# Reading a nanobody interface on 6-phospho-beta-glucosidase

The target was a Vibrio 6-phospho-beta-glucosidase, possibly just one domain of it. The nanobody's site combined a helical face, carrying exposed hydrophobic side chains, with a neighbouring loop that mixed acidic and nonpolar residues. However plausible they look, all the structures and binding effects here were computed, not measured.

Target sequence: MKMEHVYQLVDGIVFKGKLQKQVTLHPIDSVSYDLVEQLVEEQLQHIQNQADVVLVNDSHLQGLKGYMLLNESAASSISKIGDENVDLMFFDLCQLKISAQDWNVILTANLAIAEYYANQAAMLA

Starting nanobody: QLQLVESGGGLVQAGGSMRLSCAASRNIDNFVFGWHRQAPGKQRELVAKIYRTIPSYADSVKGRFTISRDNTKNTVYLQMNSLKVEDTAVYYCAAHDKKTLERYWGQGTQVTVSS

Co-folded model of the target and the binder:
Amino acid sequence: MKMEHVYQLVDGIVFKGKLQKQVTLHPIDSVSYDLVEQLVEEQLQHIQNQADVVLVNDSHLQGLKGYMLLNESAASSISKIGDENVDLMFFDLCQLKISAQDWNVILTANLAIAEYYANQAAMLA
Amino acid sequence: QLQLVESGGGLVQAGGSMRLSCAASRNIDNFVFGWHRQAPGKQRELVAKIYRTIPSYADSVKGRFTISRDNTKNTVYLQMNSLKVEDTAVYYCAAHDKKTLERYWGQGTQVTVSS
């Protein structure tokens, strides 16, 4: 069974010509999360290998990795915008013009879902 | 519009190998592909996903299945080795267009693994 959670947006997303004030999230599946992790790691290696980029230390890189994983996993957890099915894995989210307030709603919702899943996994260990 | 046609399914003995193909009707450079399966009485599950050259797999198939793509042939493959009876399902190719966010499904191909 898929666990789907519906959230109301404050400002809304214009999607397919309509202002949508509702998104549906689901727990990110392990296949999608593993792909997100691999692609984030690829992006980090690219940043680290750039001649003109100065990175401070491993702690900073781990912080950046955590931020990138948070955002990409949240995007990948969105299954619907309004009634329209979507897959936003590595989509340029700027094209959707999501307000900062609405993105915070989505990030907070995804964190709550991720914590529920982590607690379930810990109980089974 | 994108049309996806799966092929390569059939009957195979446990421990055997099989390769599924998903032929796309046009250029697939901007697509993310996945293979899903649905066993009798079960929900459809994602088995493998590929974006660009990077694949990912469900735990139940890691080490046994390999997803790959050949963009020059507009085709995505699923190589299935060390097949188990539990792998019996209808296998569906799915694609999602990174430019338009449109999703496309094939009609499915039956894979039956006998003991």

Numbering runs sequentially along each chain, with no antibody scheme, and residues belong to the nanobody unless assigned to the target. In the starting model, CDR2 lay along the target helix bearing V31, L35 and L39, while CDR3 covered the target loop around D87. Each mutant was built on the current lead and compared with it.

## CDR2 and the edge of the acidic loop

K49M/K98V, modelled against the target, showed a large loss in affinity. K49 had formed a salt bridge with target D87, hydrogen-bonded to target S32 and rested against target L35 and M89, while K98 had touched target F90. The mutant could not be placed reliably. Methionine offers lysine's reach without its charge or hydrogen-bond donor, a plausible cause, though K98V may have contributed.

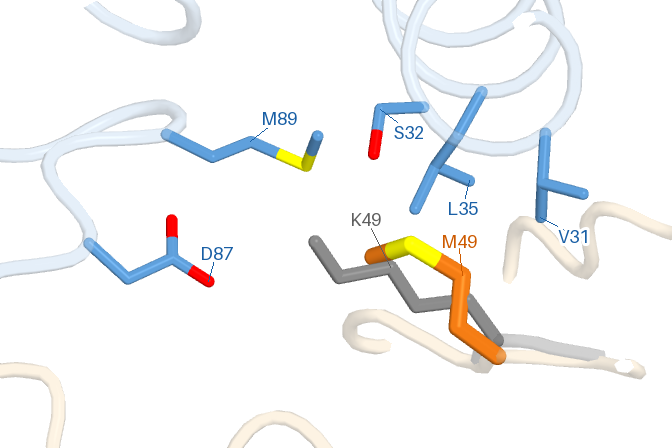
K49M overlaid on the earlier pose, with the old side chain gray, the new one orange, and target residues including S32, L35 and D87 blue. Dashes in these pictures mark polar contacts in a single prediction; the description keeps to bonds found in a majority of the models.

The binder bearing P55V/S56N was predicted to fall far short of the current lead. The P55 backbone had hydrogen-bonded to target Q38, and S56 had nestled among target V31, D34 and L35, bonding to the V31 backbone and to D34. No dependable complex emerged. Removing proline may have loosened the backbone, or asparagine may have crowded the helix.

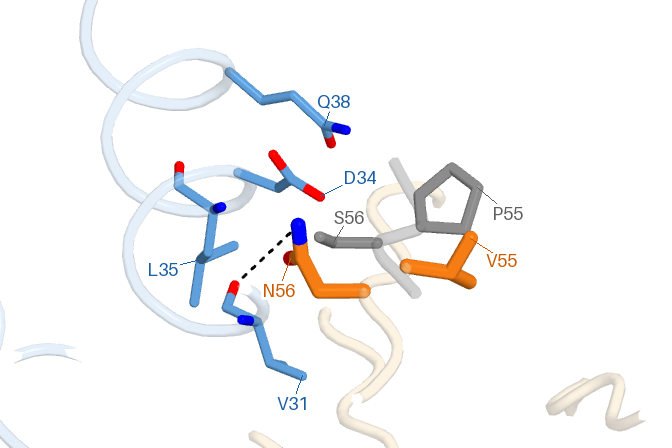
P55V/S56N beside target V31, D34, L35 and Q38.

Once K49R/H96L was in the sequence, computed affinity was much lower, and the binding geometry became uncertain. Both original residues had held target D87, K49 through its charge and H96 through a hydrogen bond to the target backbone. Leucine's side chain cannot make that bond, and arginine's broader tip may not have fitted where lysine did.

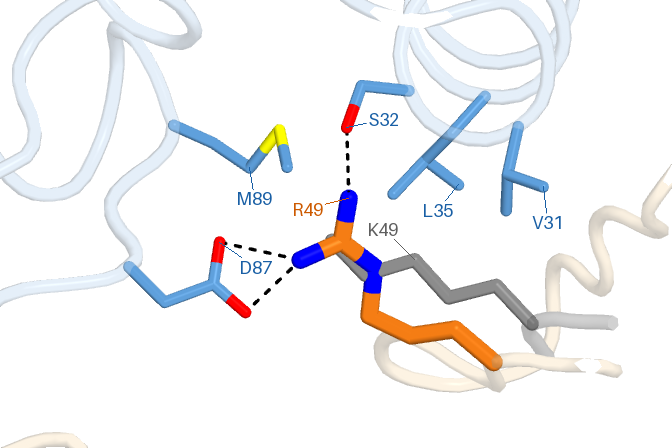
K49R near target S32, L35, D87 and M89.

P55N/S56K sharply weakened predicted binding and left no trustworthy pose. Lysine might seem a good partner for nearby target D34, but serine had sat right against the helix backbone, where a long side chain probably lacked room. Loss of the proline was again an alternative explanation.

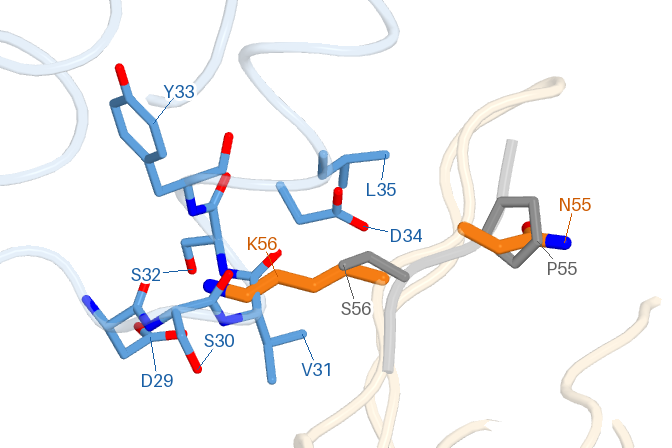
P55N/S56K overlaid on the earlier pose, alongside target D29 through L35.

## CDR3 on the acidic patch

With K98R/R103Y, binding was predicted to be better, and this mutant became the current lead. Where K98 had leaned on target F90, R98 lay against target M89, formed a salt bridge with target D92 and made a backbone hydrogen bond to target Q95. R103 had only grazed target D87, whereas Y103 settled against it. Either the new charge pair or the ring's broader surface could explain the gain, and both mutations were carried forward.

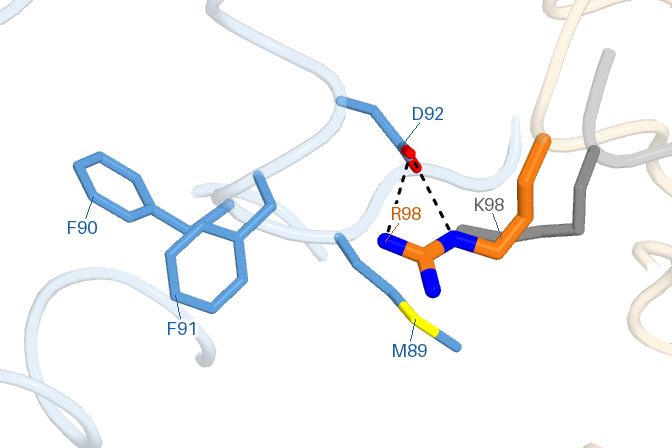
K98R with target M89, F90, F91 and D92.

## The helical face and its CDR3 flank

I54P/H96G came out with a large predicted loss in affinity. I54 had covered target L35, Q38 and L39, and H96 had bonded to the target's D87 backbone, but the mutant had no well-defined placement. Proline restricts the backbone and glycine removes a side chain altogether, so either loop could have lost its shape.

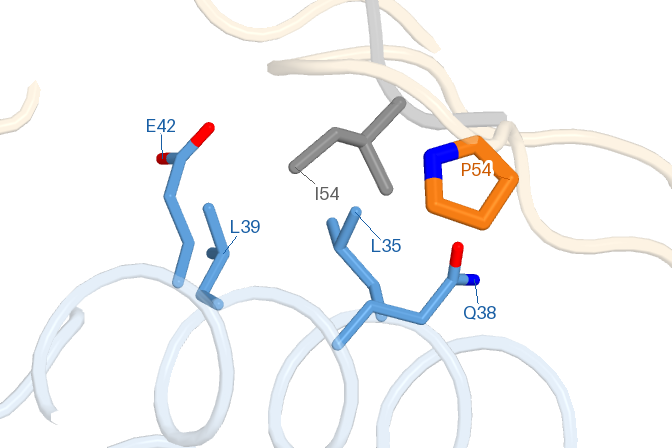
I54P overlaid on the earlier pose, facing target L35, Q38, L39 and E42.

The R52K/S56T binder badly underperformed the current lead in the predictions, with no reliable pose. Both mutations look conservative, but R52 had no persistent contact in this lead, whereas S56 was bonded to the target's V31 backbone. That made threonine's extra methyl group the likelier culprit, although it was not tested alone.

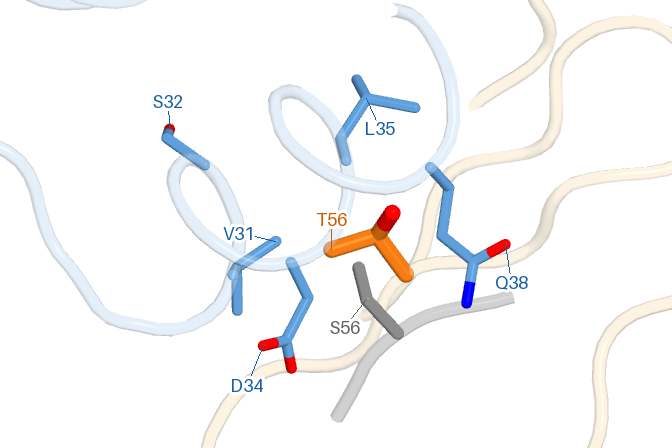
S56T among target V31, S32, D34, L35 and Q38.

With A58V/K99G in place, expected affinity was far lower. V58 made fuller contact with target V31 than alanine had, and G99 only skimmed target F91 and Q95, much as K99 had skimmed the latter. These contacts did not explain the loss. Glycine may have made CDR3 too flexible.

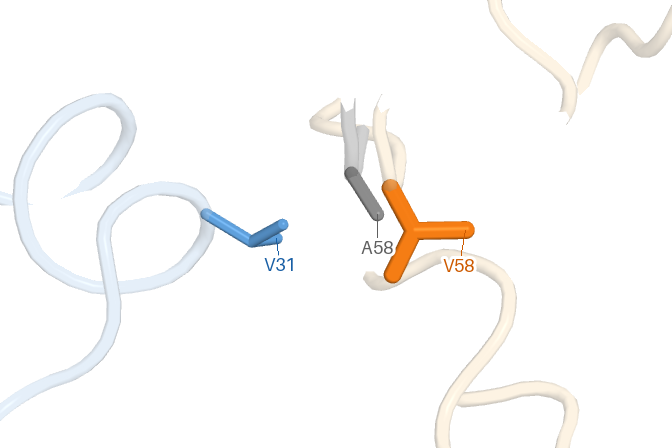
A58V next to target V31.

K99L/L101E greatly weakened modelled binding, and no convincing complex was found. K99 had been peripheral, but L101 had been tucked against target F15, L88, D92, Q95 and L96. Glutamate there would bring a negative charge into a largely greasy patch beside an aspartate, probably the more costly mutation.

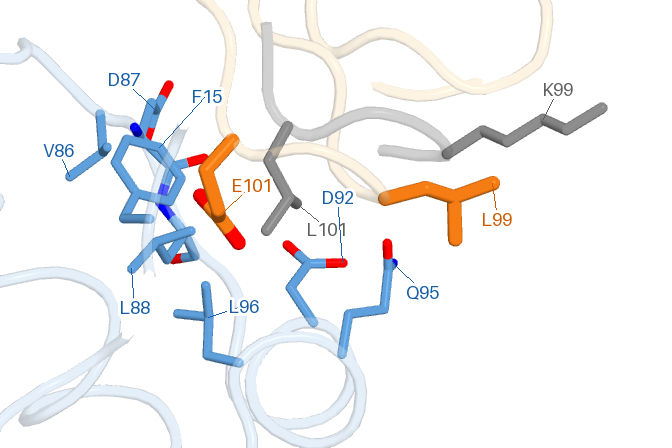
K99L/L101E overlaid on the earlier pose, near target F15, L88, D92 and L96.

Making Y51I/S56F was predicted to give much poorer binding. The Y51 ring had spanned target L35, L39 and M89, linking helix and loop. The mutant's position was unresolved, but isoleucine would offer less reach, and phenylalanine would need far more space than serine had occupied against the helix.

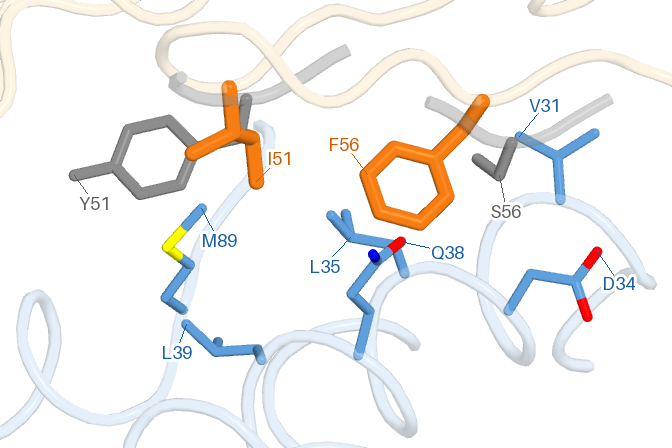
Y51I/S56F with target V31, D34, L35, L39 and M89.

K49N/R98Y, evaluated against the target, gave a steep drop in computed affinity and no credible pose. K49 and R98 had paired with target D87 and D92 respectively. Neither neutral replacement could keep its salt bridge, which suggested that this acidic patch favored positive partners.

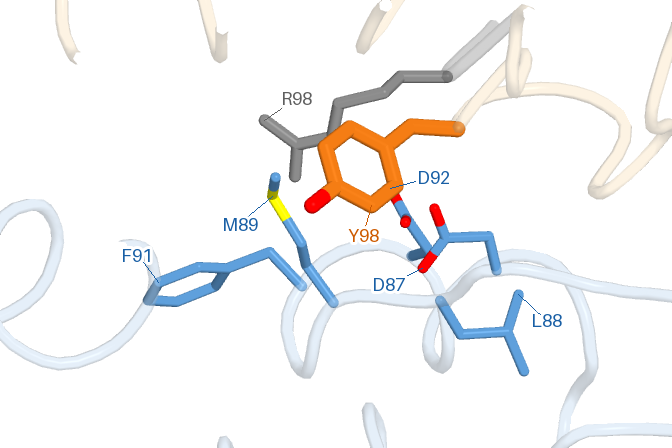
R98Y overlaid on the earlier pose, near target D87, M89 and D92.

The binder bearing I54V/S56A was predicted to outperform the current lead and replaced it. V54 still covered target L35, Q38 and L39, and A56 still fitted against target V31, D34 and L35. The serine's hydrogen bond disappeared, as did the backbone bond from R98 to target Q95, so the contacts alone did not account for the gain. Perhaps the smaller side chains seated more comfortably, or alanine avoided the cost of stripping water from a hydroxyl. Both mutations were kept.

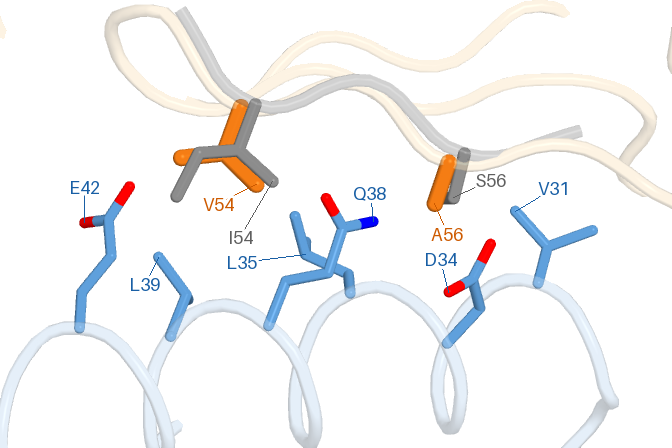
I54V/S56A along target V31, D34, L35, Q38 and L39.

## Where helix and loop meet

Once K49H/R98A was introduced, predicted affinity was far lower, and the nanobody could not be positioned with confidence. The side chains that had bridged to target D87 and D92 were again gone. Histidine is shorter than lysine and mostly neutral, while alanine lacks both arginine's charge and the length that had covered target M89.

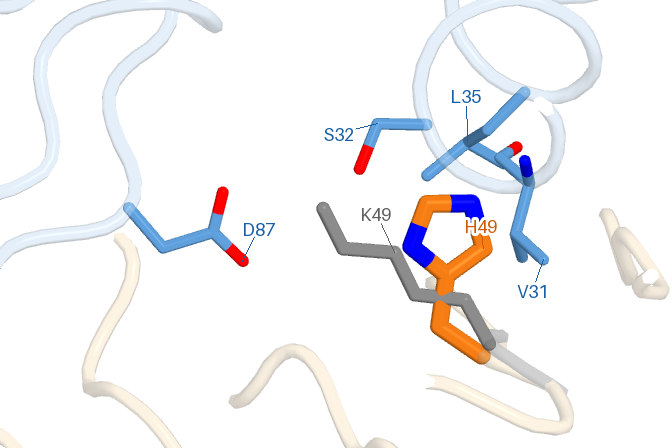
K49H overlaid on the earlier pose, with target V31, S32, L35 and D87.

V54L/H96N left modelled binding about unchanged, so the current lead stayed. L54 retained target Q38 and L39 but lost target L35. N96 remained against target D87 without histidine's hydrogen bond, and R52 picked up a salt bridge with target E42. Both positions apparently had some tolerance, although gains and losses could have cancelled.

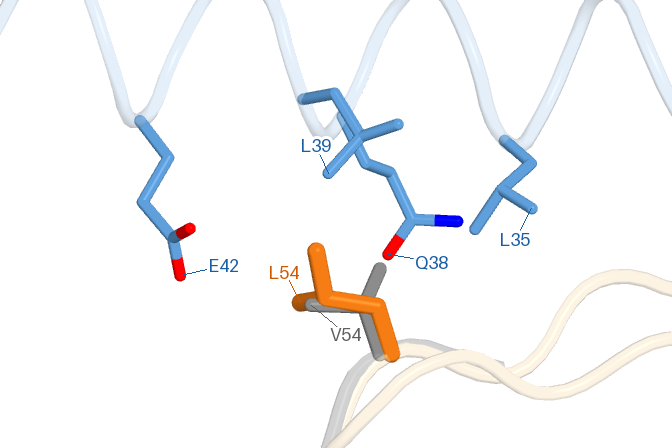
V54L beside target L35, Q38, L39 and E42.

With Y51L/K99T, binding was expected to be poorer. L51 reached only target L39, giving up target L35 and M89, and R98 also came off target M89. T99 merely brushed target Q95, from a position where lysine had made no lasting contact. A salt bridge between R52 and target E42 appeared without rescuing the mutant, which suggested that the ring's broad coverage mattered more.

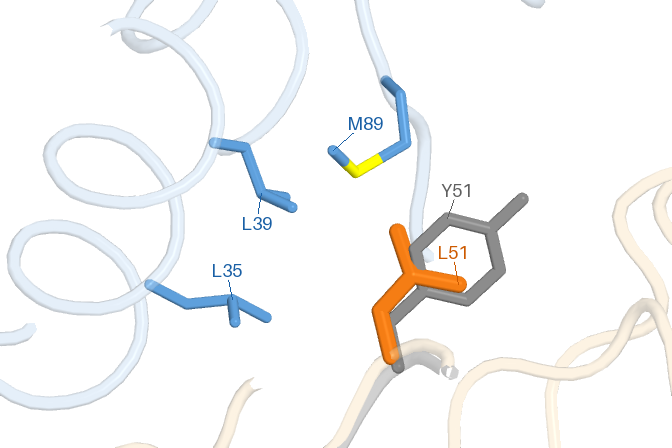
Y51L with target L35, L39 and M89.

H96Y/R98Y registered a loss in predicted affinity. Y96 spread over target V86, D87 and L88 but lacked the hydrogen bond to the target backbone. Y98 touched target D92 without a salt bridge and no longer met target M89. L101 also lost target L88 and D92, so the added rings may have displaced a useful neighbour.

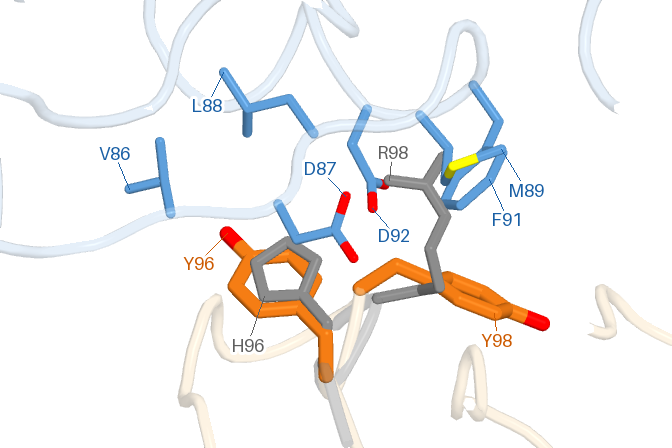
H96Y/R98Y by target V86, D87, L88, M89 and D92.

The V32Y/A56M binder did far worse than the current lead in the predictions and had no settled pose. V32, in CDR1, had only grazed target D87 and M89, while A56 had sat against target V31, D34 and L35. Both mutations added bulk. Crowding at 56 would fit the other large residues tried there, though the tyrosine could also have interfered.

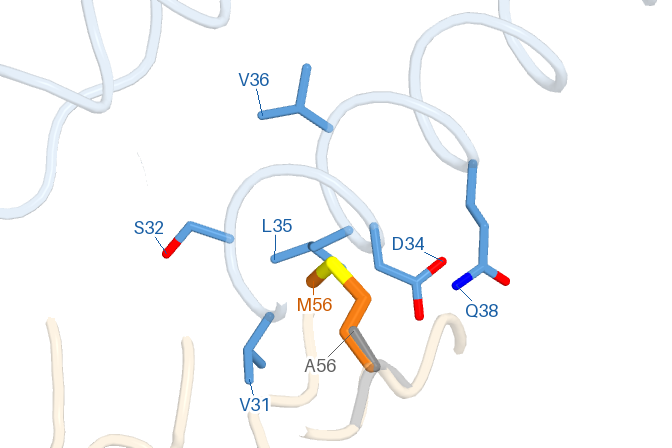
A56M overlaid on the earlier pose, among target V31, D34, L35 and Q38.

## The whole interface

The best design carried I54V/S56A/K98R/R103Y. It was predicted to bind far better than the starting nanobody, with moderate confidence in the modelled interface.

Final nanobody: QLQLVESGGGLVQAGGSMRLSCAASRNIDNFVFGWHRQAPGKQRELVAKIYRTVPAYADSVKGRFTISRDNTKNTVYLQMNSLKVEDTAVYYCAAHDRKTLEYYWGQGTQVTVSS

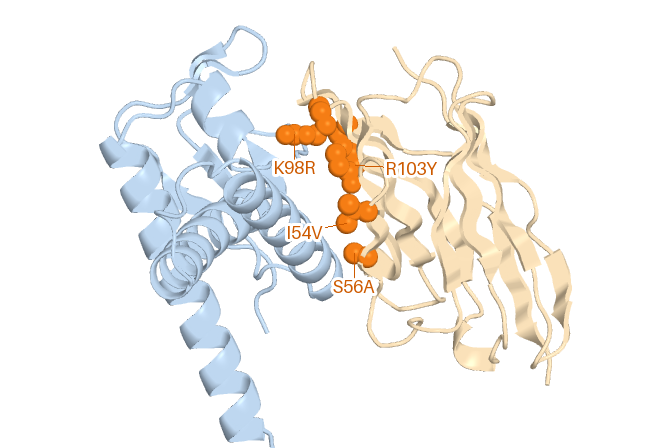
The final complex, with the target pale blue, the binder pale orange and the side chains that differ from the start as orange spheres.

Mutations always came in pairs, so preferences at single positions are inferences. Along the target helix, the predictions favored compact nonpolar contact: alanine at 56, a modest aliphatic residue such as valine at 54, and P55 retained between them. They also favored the Y51 ring reaching from target L35 and L39 across to target M89.

Around the acidic loop, they favored lysine at 49 for target S32 and D87, and arginine at 98 for target D92. Histidine at 96, or possibly asparagine, sat against target D87 alongside Y103. L101 covered the hydrophobic patch of target F15, L88 and L96. L46 on target V31 and the salt bridge from E102 to target K16 completed the interface but were never varied.

The predictions disfavored every mutant that replaced K49, even with arginine, or put anything larger than serine at 56. They also argued against an acid at 101, an uncharged residue at 98, an aliphatic residue at 51, proline at 54, and glycine at 96 or 99.